The target is a SWIM-type domain-containing protein from a Nitrososphaeria archaeon. Its site spans several strands and an adjoining helical stretch, where aromatic and aliphatic side chains lie among polar and charged ones.

Target sequence: MRMEERLRIKLIVDRNAVKRHIFLPSNIEVWTVVGDECDYLVNEKPLFCTCKDFYYLCLIKKRKRMCYHLKALSLAKRKGKYTTYYFNDEELNLFIKLIFSNLK

The binder is a nanobody (VHH) that begins as: QVKLQQSGGGLVQPGGSLRLSCAASESISDSDPAGWYRQAPGNQRELVATILAYDLKMYADSVKGRFTISRDNAKNTVYLQMNNLEPGDTAVYYCNLRLSGGGPRPDQYWGQGTQVTVSS

Folding the sequences together gives this model.
């Protein structure tokens, strides 16, 4: 992992940019990483991120397994360094629409 | 036990405005999520608007641009300003508040409901 990428991952985690959203009563979890231009939806199983690097480099080109947002998610979960927000299940569709409508 | 007392509904003509209020019996903070839901006869309850930590607000597509959710923590009150009302807005409106109870999950509270009727 390159030094610039390691620093970026550390800054994301240290800034508390990894967010956990829990929808009740279903207990669906949705994770995001706050980015420079928008928030990215991230997931470990199945492996997924809405960023362009994940689409092009991980899915299409298969040059990497994970984008740096996914690496930041993994680090944040290991360190317990994230904020949890609670929602009602009725809010799930609006929340997802908001994330996708703001993608860059 | 937190109690939510709603007020401000009623009968209004299309294009009119109403302001719904929801007063909590205990202190609320900027980090406590609050929301407004509505239910018309024969329909499932639907989310109208929600206000999350600080100023993150979300609205149903049917009310976006016409309704505004807000709160006044000094009065322990959540508001829904409804402008340009349409007959399709006719429903019983319920406020919802989610407070930390010291456990891992917040406690949820619902108001008693307020009728809003939009008709000529």

Residues are numbered sequentially along each chain, not by an antibody scheme. All structures and binding effects described here are computed predictions, not experimental observations.

In the starting model, the binder's CDR2 lies against target Y85, F87 and the helical residues E91, L94, F95 and L98. CDR3 reaches target L24, N27, Y86, N88 and E91, while the framework meets N88, E90, E91 and K97. Each step alters the current lead, the best design so far, and is judged against it.

## Step 1: R105I and P106A

With R105I and P106A in CDR3, the modelled interaction is about as strong as before, and the starting design remains the lead. I105 gives up the arginine's contacts with target L24 and N27, while A106 trades packing on target Y86 for Y85 and a backbone hydrogen bond with T84. The binder shifts, gaining CDR1 contacts with target Y85 and F87 but losing hydrogen bonds to N88 and E91. Gains and losses appear to cancel.

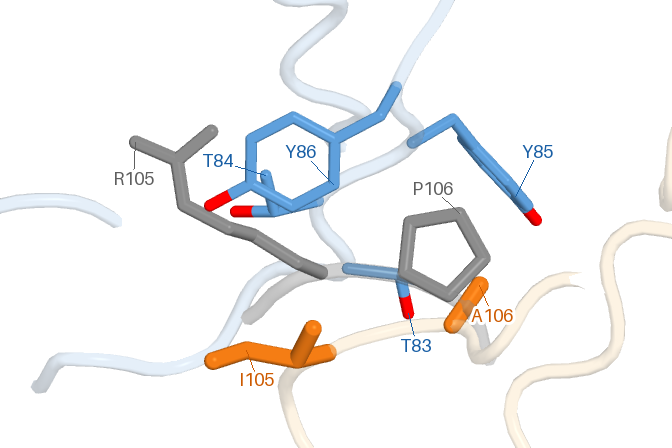
P106A and R105I near target T83, T84, Y85 and Y86, with the old binder laid onto the new pose, old side chains gray, new ones orange and target residues blue. In every panel, a dashed line is a polar contact in that particular model; the discussion ignores those that don't recur across predictions.

## Step 2: L56I and R98K

Pairing L56I in CDR2 with R98K in CDR3 weakens the modelled interaction. In the lead, L56 rests on target L98, and binder R98 packs against target N88 and forms a salt bridge with E91. The variant cannot be placed reliably. Hydrophobicity and charge are preserved, so shape or reach may matter at one or both positions.

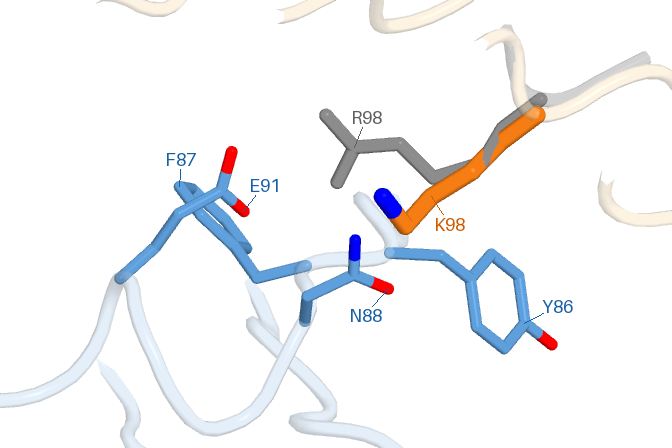
R98K laid onto the earlier pose, near target Y86, F87, N88 and E91.

## Step 3: N96F and P106S

The CDR3 changes N96F and P106S give a weaker modelled interaction. Beforehand, N96 only grazes target N88 and P106 lies against target Y86; afterwards, the binding geometry is uncertain. Either the added aromatic bulk or the loss of the proline ring could be responsible.

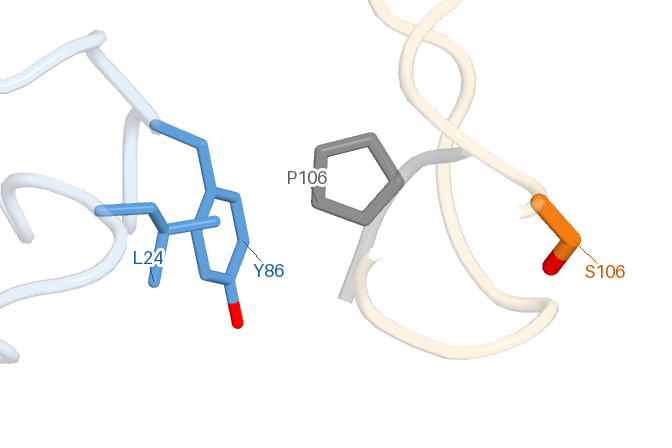
P106S laid onto the earlier pose, beside target L24 and Y86.

## Step 4: M58F and Y59M

When CDR2 takes M58F and Y59M, the modelled interaction gets weaker. M58 sits among target F87, E91, L94 and F95, whereas Y59 only brushes L94. No dependable arrangement emerges for the variant. A rigid ring may fit poorly where methionine can bend, although its effect cannot be separated from that of Y59M.

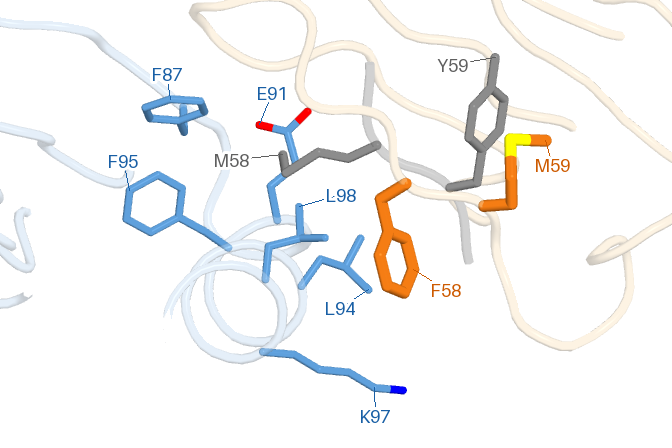
M58F and Y59M with target F87, E91, L94, F95, K97 and L98.

## Step 5: T50K and P104L

T50K in CDR2 and P104L in CDR3 together weaken the modelled interaction. T50 hydrogen-bonds to target E91, and the backbone of P104 to target Y86. The new contacts are uncertain. Lysine complements glutamate in charge, but it may be too long for a place where threonine already reaches.

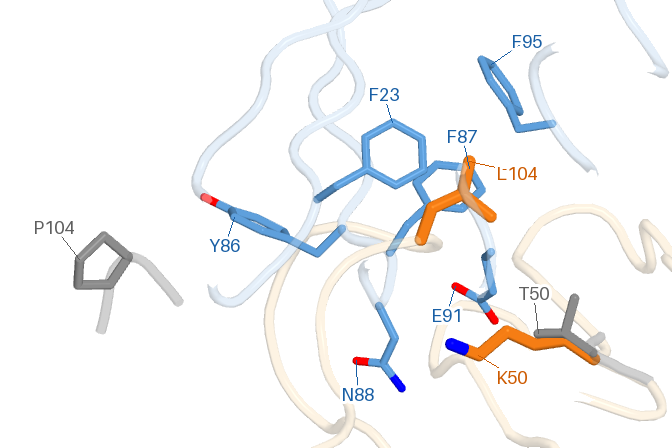
T50K and P104L laid onto the earlier pose, near target Y86, F87, N88 and E91.

## Step 6: M58L

The single CDR2 change M58L strengthens the modelled interaction, and this variant becomes the current lead. Leucine keeps the methionine's contacts with target E91, L94 and F95 and exchanges F87 for L98. Its branched, less flexible side chain probably suits this largely hydrophobic helical face and loses less freedom on binding.

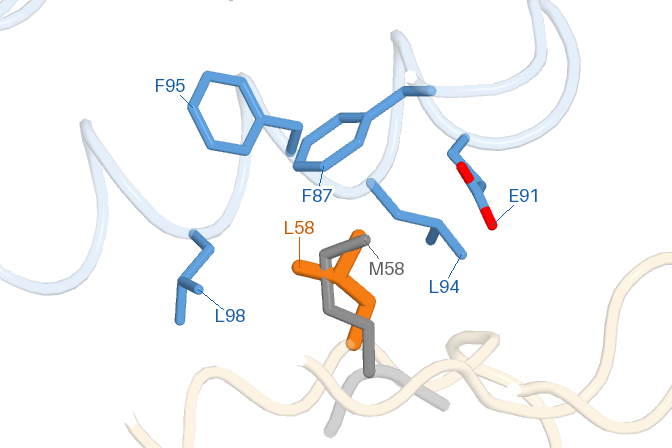
M58L among target F87, E91, L94, F95 and L98.

## Step 7: L58H

L58H, at the same position, makes the modelled interaction much weaker. The leucine's packing against target E91, L94, F95 and L98 gives way to a complex with no well-defined geometry. Because the change stands alone, the loss belongs to this position, where a flat, polar imidazole is likely a poor partner for the target's leucines and phenylalanine.

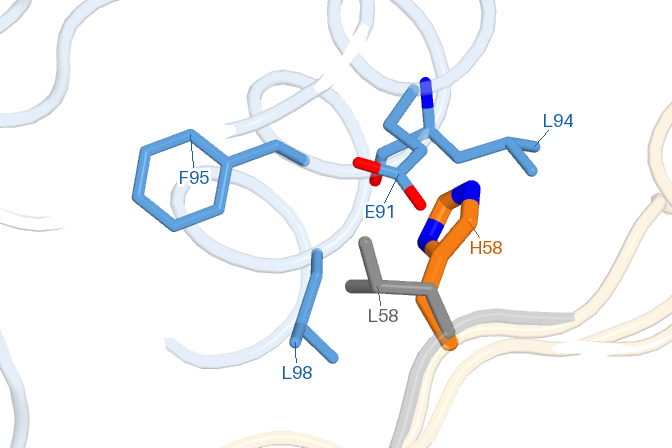
L58H laid onto the earlier pose, facing target E91, L94, F95 and L98.

## Step 8: P33T and L56G

With P33T in CDR1 and L56G in CDR2, the modelled interaction weakens sharply. P33 has only marginal contact with target Y86, but L56 now covers target F95 and L98. The variant has no trustworthy placement. Removing the leucine side chain plausibly uncovers that hydrophobic patch, though P33T may contribute.

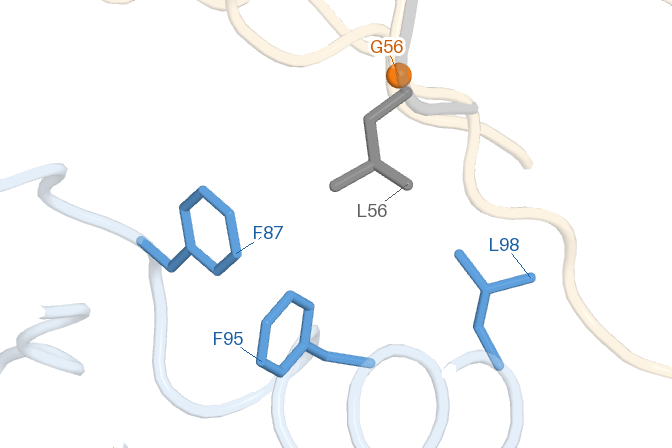
L56G laid onto the earlier pose, near target F87, F95 and L98.

## Step 9: L58V and P106Y

Combining L58V in CDR2 with P106Y in CDR3 leaves the modelled interaction far weaker. Two packing points are altered at once, L58 on the target helix and P106 on target Y86, and what replaces them is unclear. Valine may be too short to match leucine's reach, and tyrosine too large for proline's place.

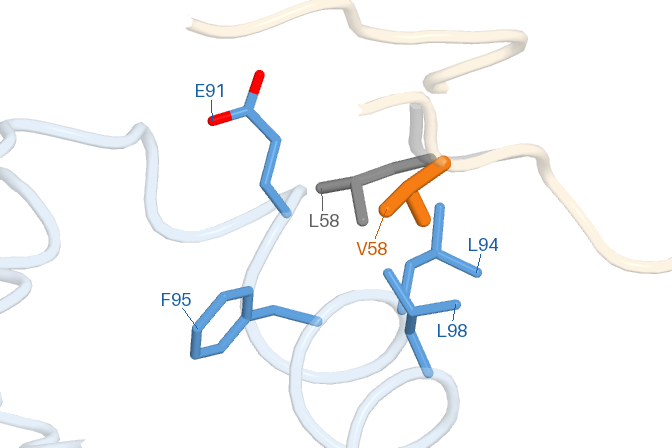
L58V laid onto the earlier pose, facing target E91, L94, F95 and L98.

## Step 10: P104G and P106D

P104G and P106D in CDR3 greatly weaken the modelled interaction. Both prolines meet target Y86 in the lead, P104 through a backbone hydrogen bond and P106 through packing. The variant finds no convincing orientation. Losing both rings may loosen the loop, and aspartate offers little nonpolar surface to an aromatic neighbour.

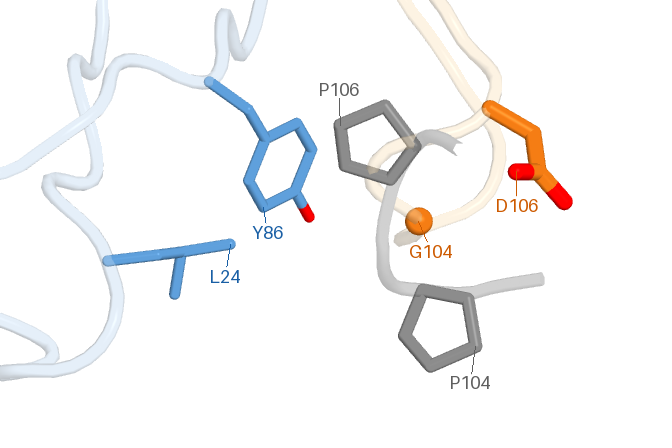
P104G and P106D beside target L24 and Y86.

## Step 11: S31R and P33V

After S31R and P33V in CDR1, the modelled interaction is stronger, and both changes pass into the current lead. S31 has no lasting contact, whereas R31 lies against target T83. V33 packs against target Y85 and F87, where proline only skims Y86. This added packing on the strand seems to outweigh the loss of binder R98's packing on target N88 and of P104's hydrogen bond to Y86. Neither change can be credited alone.

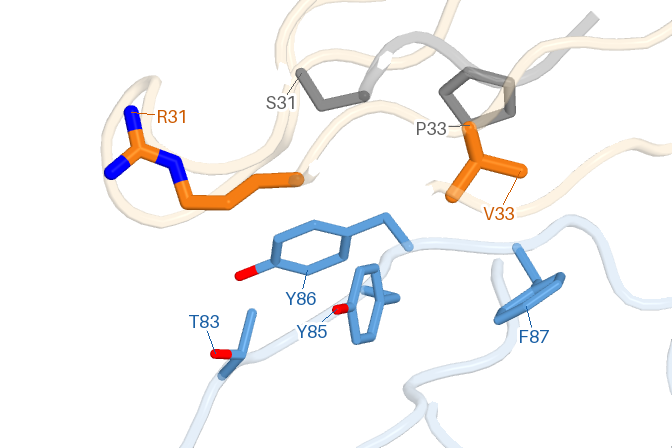
S31R and P33V with target T83, Y85, Y86 and F87.

## Step 12: R31G and T50Y

R31G in CDR1 and T50Y in CDR2 produce a much weaker modelled interaction. Glycine removes the side chain that meets target T83, and tyrosine replaces a threonine that fits against target F87 and hydrogen-bonds to E91. With the new geometry unresolved, lost packing and crowding are both plausible causes.

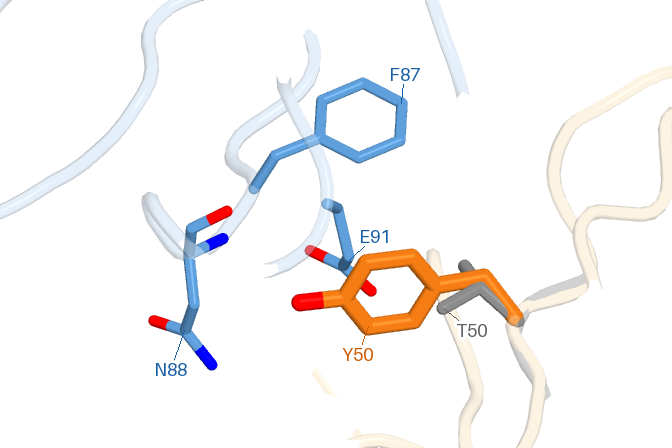
T50Y laid onto the earlier pose, near target F87, N88 and E91.

## Step 13: R31S and P106G

When R31S in CDR1 accompanies P106G in CDR3, the modelled interaction becomes far weaker. In the lead, R31 contacts target T83, and P106 contacts target L24 and Y86. The variant's position on the target is uncertain, but both replacements are smaller and probably give up packing surface.

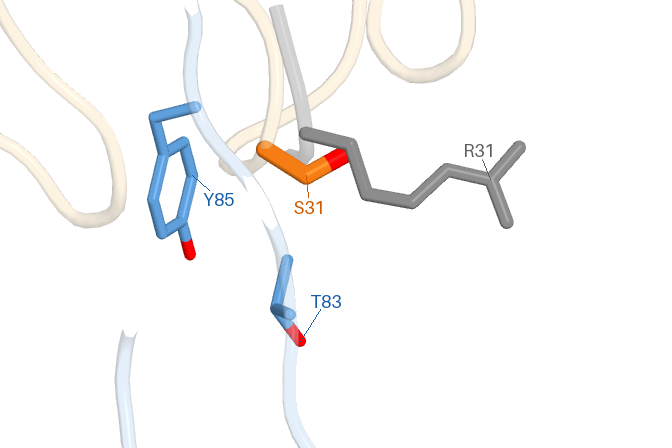
R31S laid onto the earlier pose, beside target T83 and Y85.

## Step 14: G102R

G102R in CDR3 leaves the modelled interaction essentially unchanged and is not carried forward. Neither glycine nor arginine holds a persistent contact with the target. This part of the loop presumably faces solvent, where a large charged side chain adds little and costs little.

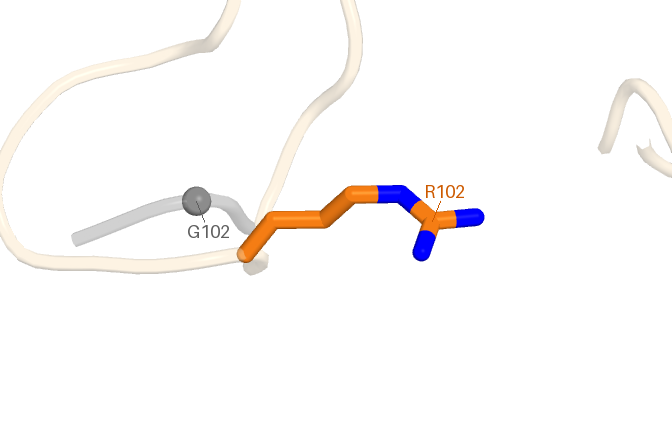
G102R, with no target residue close enough to be drawn.

## Step 15: S100D and P106S

With S100D and P106S in CDR3, the modelled interaction gets much weaker. Position 100 stays peripheral: serine grazes target T84 and Y86, and aspartate only Y86. S106 loses the proline's packing on target L24 and Y86, and binder V33 also parts from target F87. The contacts point towards P106S, although a penalty from the new negative charge remains possible.

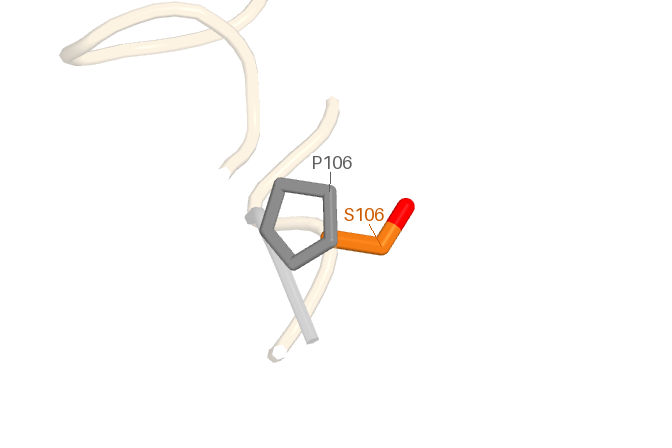
P106S with the old binder laid onto the new pose and no target residue near enough to show.

## Step 16: L52V and P104Q

L52V in CDR2 and P104Q in CDR3 make the modelled interaction stronger, and the variant takes over as the current lead. L52 packs against target F87, while V52 meets both Y85 and F87, and binder L58 gains contact with F87 too. Position 104 only brushes target Y86 before and after. The smaller valine may let CDR2 settle more closely around the aromatic rings.

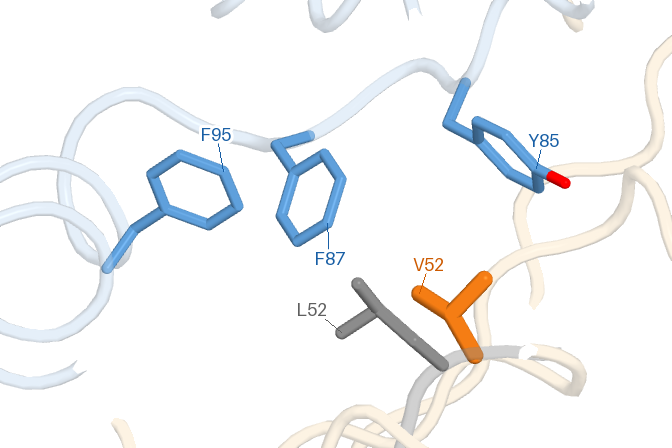
L52V beside target Y85, F87 and F95.

## Step 17: R31I and R98Q

R31I in CDR1 together with R98Q in CDR3 weakens the modelled interaction severely. R31 rests on target T83, while R98 again packs on target N88 and keeps its salt bridge with E91. No reliable complex is predicted for the variant. Neutral glutamine cannot preserve the ion pair, a likely cost, though the share due to R31I is unknown.

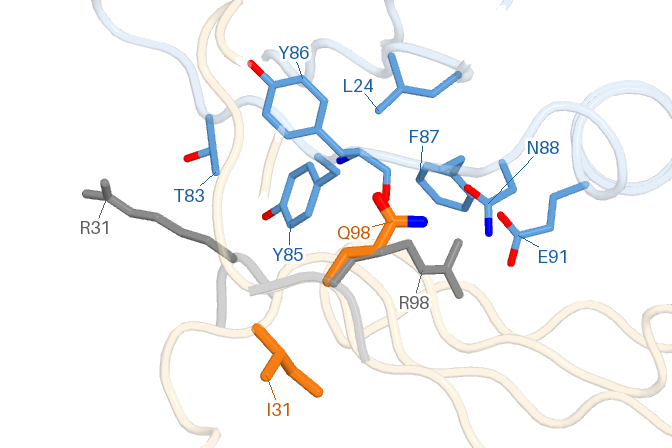
R31I and R98Q laid onto the earlier pose, with target residues including T83, Y85, N88 and E91.

## Step 18: Q104P

Restoring the CDR3 proline with Q104P makes no appreciable difference to the modelled interaction, so the lead keeps Q104. Glutamine just reaches target Y86, and proline makes no stable contact. This indifference suggests that the gain in step 16 comes mainly from L52V.

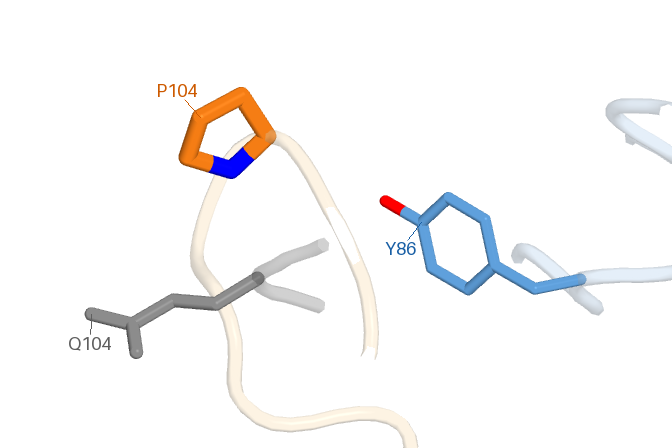
Q104P near target Y86, with the old binder laid onto the new pose.

## Step 19: Y54Q

After Y54Q in CDR2, the modelled interaction stays about level, and the change is not adopted. Y54 packs against target K19, H21, V34 and Y85 and hydrogen-bonds to H21. Glutamine keeps none of this, and binder L58 also loses target F87. The contacts do not explain why the loss is tolerated.

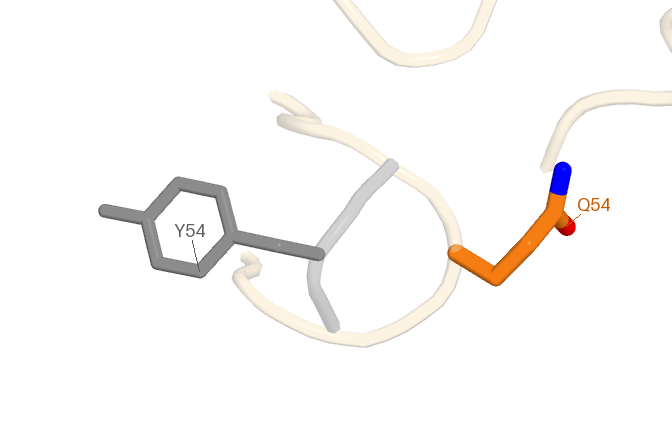
Y54Q with the old binder laid onto the new pose and no target residue within drawing distance.

## The resulting design

The best design is the lead from step 16, carrying S31R, P33V, L52V, M58L and P104Q. Its modelled interaction is far stronger than that of the starting nanobody, and its interface is predicted with confidence.

Final sequence: QVKLQQSGGGLVQPGGSLRLSCAASESISDRDVAGWYRQAPGNQRELVATIVAYDLKLYADSVKGRFTISRDNAKNTVYLQMNNLEPGDTAVYYCNLRLSGGGQRPDQYWGQGTQVTVSS

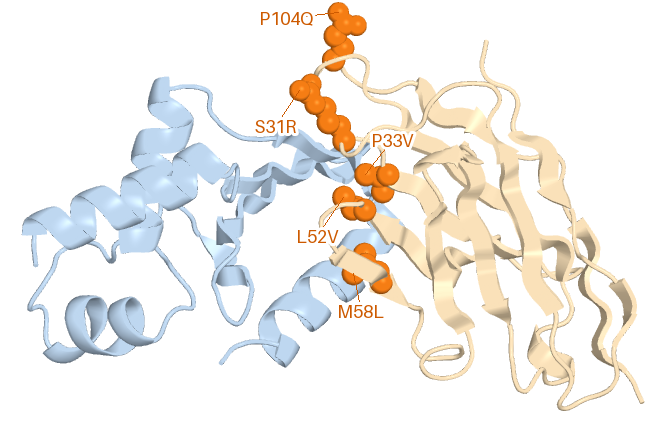
The whole final complex, with the target pale blue, the binder pale orange and the side chains that differ from the start as orange spheres.

## What the target asks of a binder

The predictions favor compact aliphatic side chains over the target's hydrophobic surface: valines at binder positions 33 and 52 against target Y85 and F87, and leucines at 56 and 58 against F87 and the helix. The evidence is clearest at 58, where leucine improves on methionine and histidine is strongly disfavored. On either side, the favored designs have binder R31 against target T83 and binder P106 against target L24 and Y86. Replacements at these two positions occur only in paired changes and accompany weaker modelled interactions, except for A106 in a shifted pose.

Around this packing, the predictions favor keeping the polar contacts, with a small hydroxyl side chain at binder position 50 and an arginine at 98, both directed at target E91. That evidence also comes from paired changes. Binder Y37 and Q108 hydrogen-bond to target N88, binder L47 lies on target E90 and E91, and binder D61 pairs with target K97, but none of these is tested by substitution.

The changes to avoid, by the same predictions, are a polar ring at 58 and, less certainly, bulk at 50, loss of the arginine at 31 or 98, and removal of the packing at 56 or 106. Binder positions 54, 102 and 104 each tolerate the single change tried there, making them the likeliest places to vary the sequence at little cost in predicted binding.